Biochemist: The target is an IST1-like protein from Saliceae: MTASSVVTSHTKKFMKLTISIFCPRFNSSKCKTAAKMAVARIKLLRNKREAVMRQMRRDIALLLQSGQDATARIRVEHVIREQNVLAANEFIELFCELVVSRLSIIAKRRECPADLKEGIASLIFASPRCSEIPELVALRKIFEKKYGKDFVSAATDLRPNSGVNRMLIDKLSVRTPSHEGNCQRTSD

The starting minibinder has 63 residues: MFSSFFILTAEEFEELFEEIEELFAEFKRDDDDDDDDDEEILELFRQFMEDVEEQFEEPKRRR

Predicted structure:
Amino acid sequence: MTASSVVTSHTKKFMKLTISIFCPRFNSSKCKTAAKMAVARIKLLRNKREAVMRQMRRDIALLLQSGQDATARIRVEHVIREQNVLAANEFIELFCELVVSRLSIIAKRRECPADLKEGIASLIFASPRCSEIPELVALRKIFEKKYGKDFVSAATDLRPNSGVNRMLIDKLSVRTPSHEGNCQRTSD
Amino acid sequence: MFSSFFILTAEEFEELFEEIEELFAEFKRDDDDDDDDDEEILELFRQFMEDVEEQFEEPKRRR
């Protein structure tokens, strides 16, 4: 638009290109945006899931009062799976907030800081397992560009010393029966 | 584990939406957004706002 605006834009591009020559690129603004959007989405998902779970609990109580124990047991299993998703989302929310609070440290260091490895690896692990939070895919791509494909695959595949939070692994369970092939989902 | 969870109040959702709006405005002002990556983030904003409408405005409307 103005000559001053054009000069400012080109100056910013040059500075960004200079930084990328010397160290891996980290788009702090994009990372902040994706992480904060993930937190917002988790709050939205929690609100919906809690309302559904309240109704399920009422239905279970009525089924038990009417003697329909077998049906009630099936409904209880569904509630437990929903509780695991809520718990997983709580961990994901906390790790997103941690990343946001430490963006400057992430940007400054080539290697993943040791005290952030759990949080970052956990978000990467969750990405393919939490399709309701598409912001996690954007975060995984950002961290892949920053730390490389091996770092990302270590977390997604749970290789030794990947750093993924054990409680999160538990709640997102990968213990589905492998012989049936009819269960490929985040809930268990 | 977090047994004291409550459904968010209208006030809490208002604060959330204000935060998202500020985040969107901040992202649009970023001068380094010439990449295809910016398109991905903008789509996430669109999807989020559609999901908000579905949850709160008119659950009977089909979309």

How does it sit?

Structural biologist: All structures and outcomes here come from computation, not from experiment. Two binder helices lay hydrophobic side chains over target T33, M37, A40 and L44. Around that strip, the binder's acidic residues pair with target lysines and R41.

Biochemist: Binder E40 forms salt bridges with target K30 and K141 and rests against A138. What does E40→I do?

Structural biologist: It comes out behind in the prediction. Isoleucine only grazes target A138 and K141, and the binder shifts, taking its L23 and F27 off target T33. That lost packing may contribute.

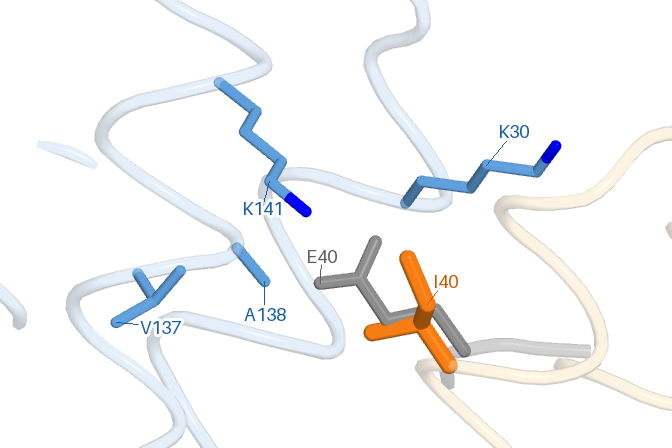
E40→I near target K30, A138 and K141, with the old side chain gray, the new one orange and target residues blue. Each close-up shows one of several predicted models, with close polar atoms joined by dashes; the text follows the consensus of the predictions, so the two can differ.

Biochemist: Binder L44 touches target M37, P134 and E135, binder D51 pairs with target R41, and binder F56 meets target L44. What about L44→Y/D51→E/F56→Y?

Structural biologist: This mutant is predicted to diminish binding. Binder Y44 hydrogen-bonds to target R41 and P134 but leaves M37, binder E51 trades the salt bridge for contact with target L44, and binder Y56 has no lasting partner. Any of these could be responsible.

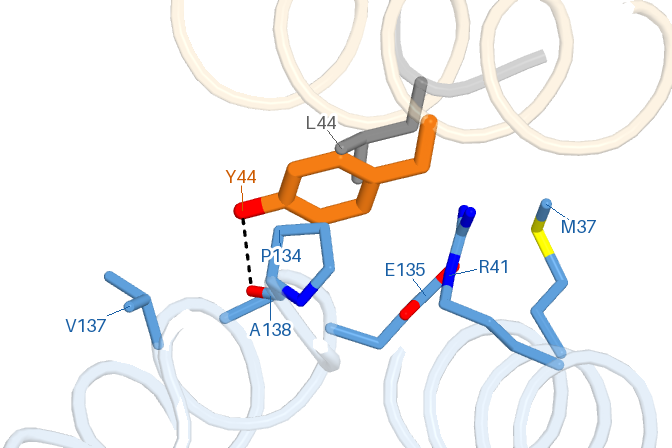
L44→Y beside target M37, R41, P134 and E135.

Biochemist: And E40→R, reversing the charge that faces target K30 and K141?

Structural biologist: That is predicted to destabilize the complex. The binder cannot be placed reliably, though repulsion between arginine and those lysines is a plausible cause.

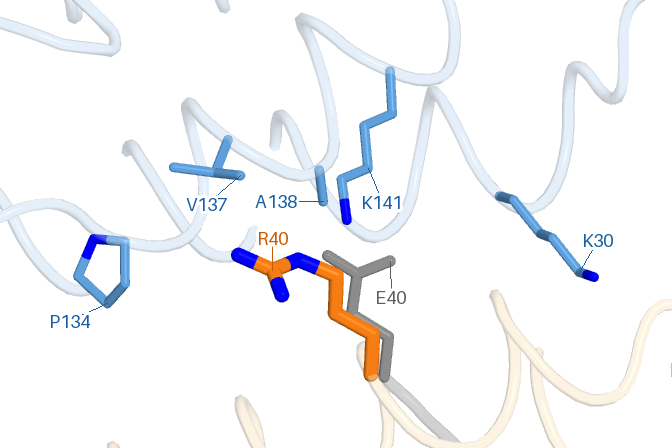
E40→R with target K30, A138 and K141.

Biochemist: Binder L16 covers target A40 and K43, binder L23 covers target T33 and K36, and binder F48 covers target A40 and R41. How does L16→W/L23→E/F48→D fare?

Structural biologist: It comes out far behind in the prediction, with no trustworthy arrangement. Burying carboxylates is probably costly, and tryptophan may crowd the interface, but the effects cannot be separated.

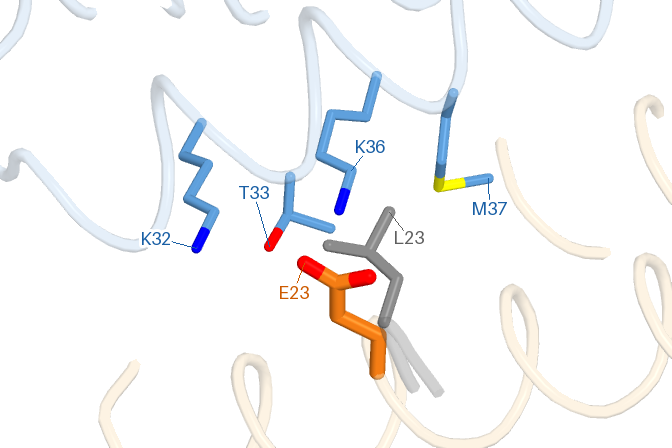
L23→E near target T33, K36 and M37.

Biochemist: Binder I7, in a loop, leans on target N47. What happens with I7→V?

Structural biologist: It is predicted to be harmless, without benefit. The binder shifts and its V7 backbone hydrogen-bonds to target N47, so the extra methyl group seems dispensable.

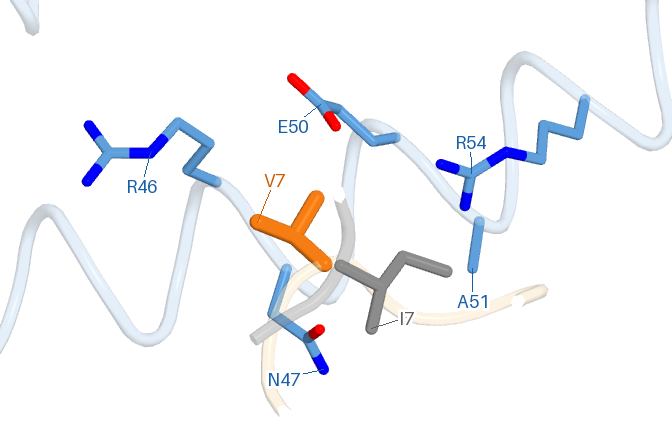
I7→V beside target N47 and E50.

Biochemist: What if E40→M replaces the glutamate beside the target lysines?

Structural biologist: The prediction puts it about level with the parent sequence. Methionine still touches target A138. As the binder shifts, its D37 switches to target K145 and its D38 takes up target K30, perhaps compensating. Binder L23 and F27 leave target T33 here too, so that loss alone cannot explain isoleucine's result.

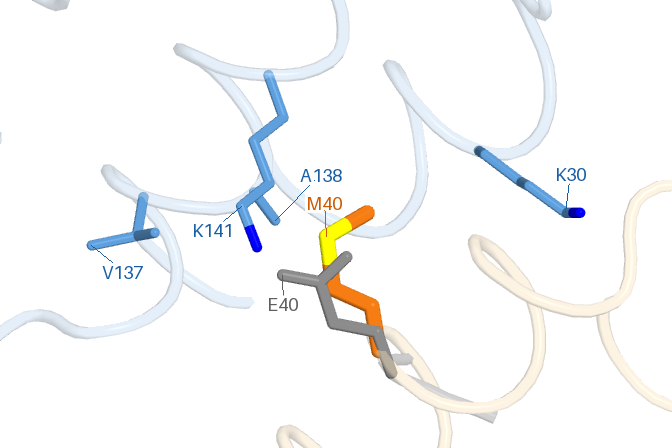
E40→M near target K30, A138 and K141.

Biochemist: And binder L44→K, where leucine sits against target M37, P134 and E135?

Structural biologist: It is predicted to be very harmful. No dependable binding geometry emerges. Presumably this largely nonpolar patch cannot accommodate a buried charge, even with target E135 nearby.

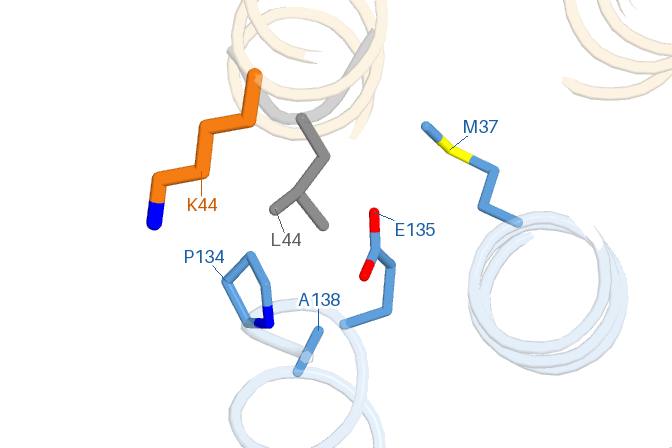
L44→K laid onto the earlier design's pose, with target M37, P134 and E135.

Biochemist: Binder F2 lies in a loop without a regular target partner. Does F2→Y matter?

Structural biologist: Predicted binding is essentially unchanged. Although the binder shifts, tyrosine finds no partner either, which probably leaves its hydroxyl nothing to contribute.

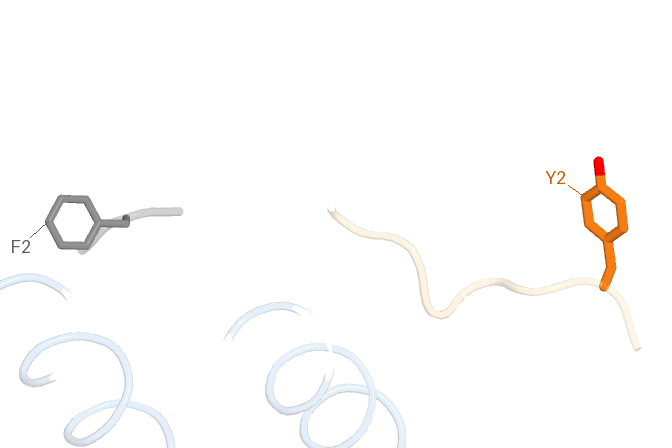
F2→Y with the old binder laid onto the new pose and no target residue close enough to draw.

Biochemist: Binder D31, in the first helix, also lacks a lasting contact. What about D31→F?

Structural biologist: It comes out about even in the prediction. The ring stays unengaged. The binder moves, and its E40 loses target K30 while its D35 and D38 gain that lysine, possibly an even trade.

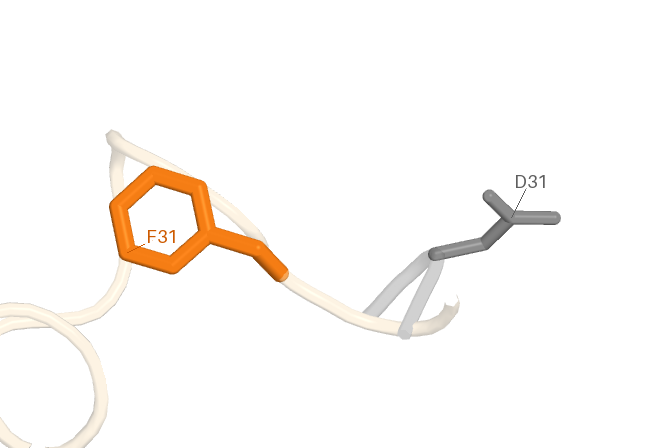
D31→F with the old binder laid onto the new pose and no target residue within drawing range.

Biochemist: What does E40→F do in place of the salt bridges to target K30 and K141?

Structural biologist: It is predicted to be harmless, but no improvement. The ring lies against target V137 and A138, while binder D37 and D38 pair with target K145 and K30 after a shift. These contacts may offset the missing glutamate.

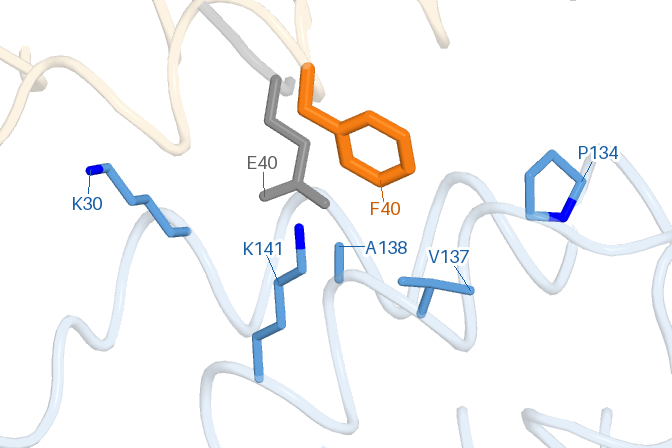
E40→F beside target V137, A138 and K141.

Biochemist: And D31→N, at the binder's unengaged aspartate?

Structural biologist: That is predicted to boost binding, and it joins the parent sequence. Asparagine hydrogen-bonds to target N27 and S29. The binder resettles, bringing its F27 onto target S29 and its F45 off target T33 and M37. An amide both donates and accepts hydrogen bonds, which may suit this polar edge better than aspartate or phenylalanine.

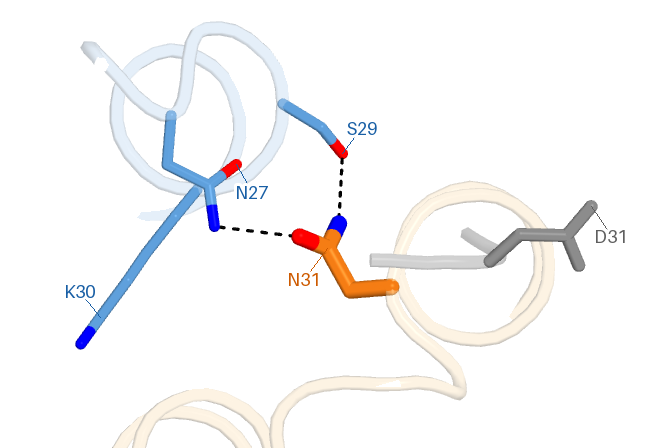
D31→N with the old binder laid onto the new pose, near target N27, S29 and K30.

Biochemist: Binder L8, in the loop, touches target N47 and hydrogen-bonds to it through the backbone. How does L8→W do?

Structural biologist: It is predicted to stabilize the complex and is carried forward. Tryptophan keeps those contacts and also spreads over target K43 and L44, probably burying more nonpolar surface. Elsewhere, binder F45 regains target M37 and binder E58 pairs with target K48, while binder I7 leaves target N47.

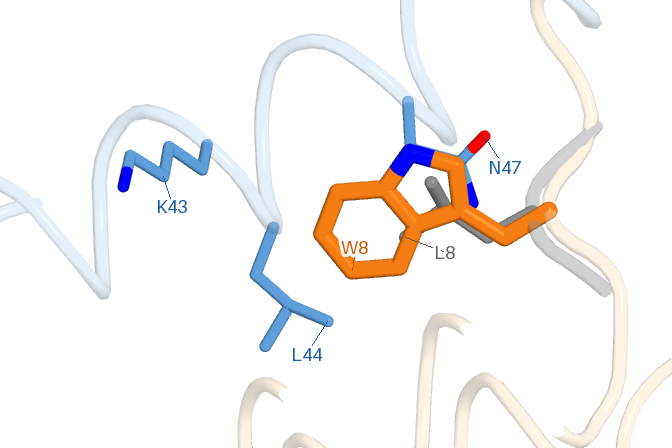
L8→W with target K43, L44 and N47.

Biochemist: Binder I41, in the second helix, nestles against target K30 and T33. What about I41→Q?

Structural biologist: The replacement is predicted to diminish binding sharply. Glutamine keeps target K30 but loses T33, and binder F27 loses both. A polar amide likely disrupts this hydrophobic cluster.

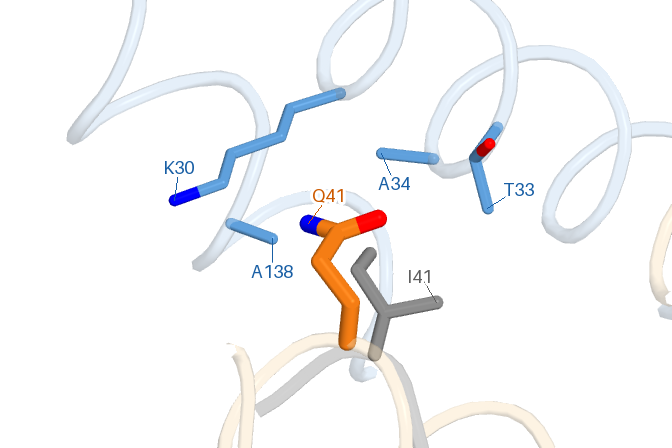
I41→Q near target K30, T33 and A34.

Biochemist: And L23→S, where the binder's leucine spans target T33 and K36?

Structural biologist: It falls far behind the parent sequence in the prediction. Serine touches target T33 and makes a backbone hydrogen bond to it, but no longer reaches K36. The binder shifts, and its W8 and L16 lose target L44. Serine is probably too small and polar to seat the helix.

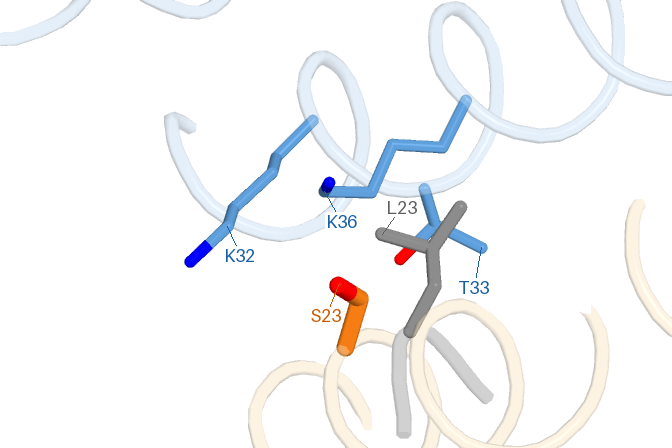
L23→S with the old binder laid onto the new pose, beside target K32, T33 and K36.

Biochemist: Binder F17 in the first helix, and E54 and P59 in the second, have no persistent target contacts. What does F17→I/E54→A/P59→F do?

Structural biologist: It is predicted to be helpful, and all three enter the parent sequence. None of the new residues engages the target. Binder I7 gains target E50 and a backbone hydrogen bond to target N47, while binder L16 loses target L44. The contacts offer no clear explanation. Adding alanine and removing proline might favor the helix, but no single replacement can be credited.

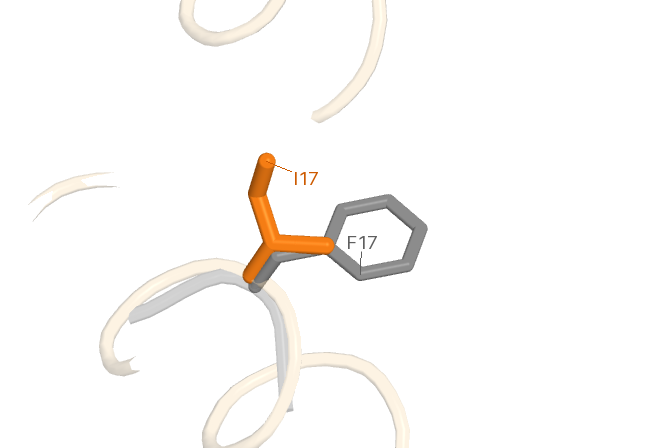
F17→I, with no target residue near enough to draw.

Biochemist: Binder E40 still pairs with target K30 and K141. What about E40→T?

Structural biologist: It is predicted to be neutral, so the parent sequence stays. Threonine only brushes target A138, but binder D35 and D38 pick up target K30, perhaps compensating. They do so with isoleucine too, so the contacts do not fully explain the difference.

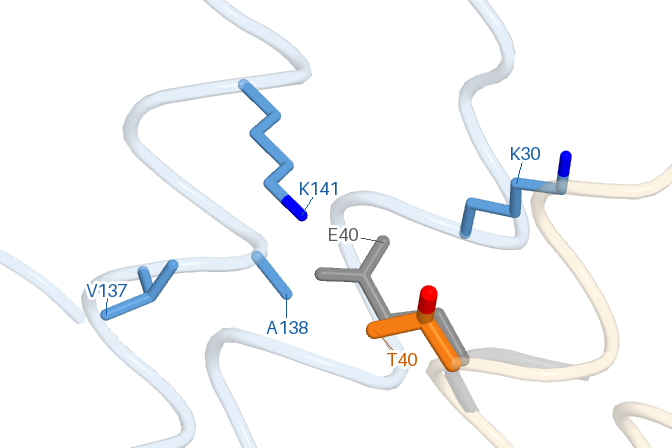
E40→T near target K30, A138 and K141.

Biochemist: Which design is best overall?

Structural biologist: The one carrying L8→W/F17→I/D31→N/E54→A/P59→F: MFSSFFIWTAEEFEELIEEIEELFAEFKRDNDDDDDDDEEILELFRQFMEDVEAQFEEFKRRR

It comes out far ahead of the start in the prediction, with a confidently modelled interface.

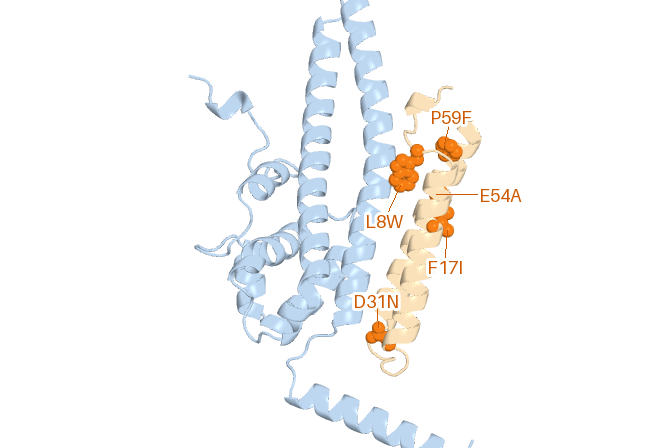
The final complex, with the target pale blue, the binder pale orange and side chains that differ from the start as orange spheres.

Biochemist: So what does this target want from a binder?

Structural biologist: The predictions favor substantial hydrophobic side chains along the target helix from T33 to L44. The evidence is clearest for binder L23, I41 and L44, with binder L16, I20, F27 and F48 completing the surface. At the ends, they favor tryptophan at binder position 8, over target K43, L44 and N47, and asparagine at position 31, near target S29.

Binder acids E26, E40, D51 and E58 complement the target's basic rim, although position 40 also tolerates methionine, phenylalanine and threonine. The predictions argue against arginine or isoleucine there, and most strongly against charged or polar replacements in the hydrophobic center.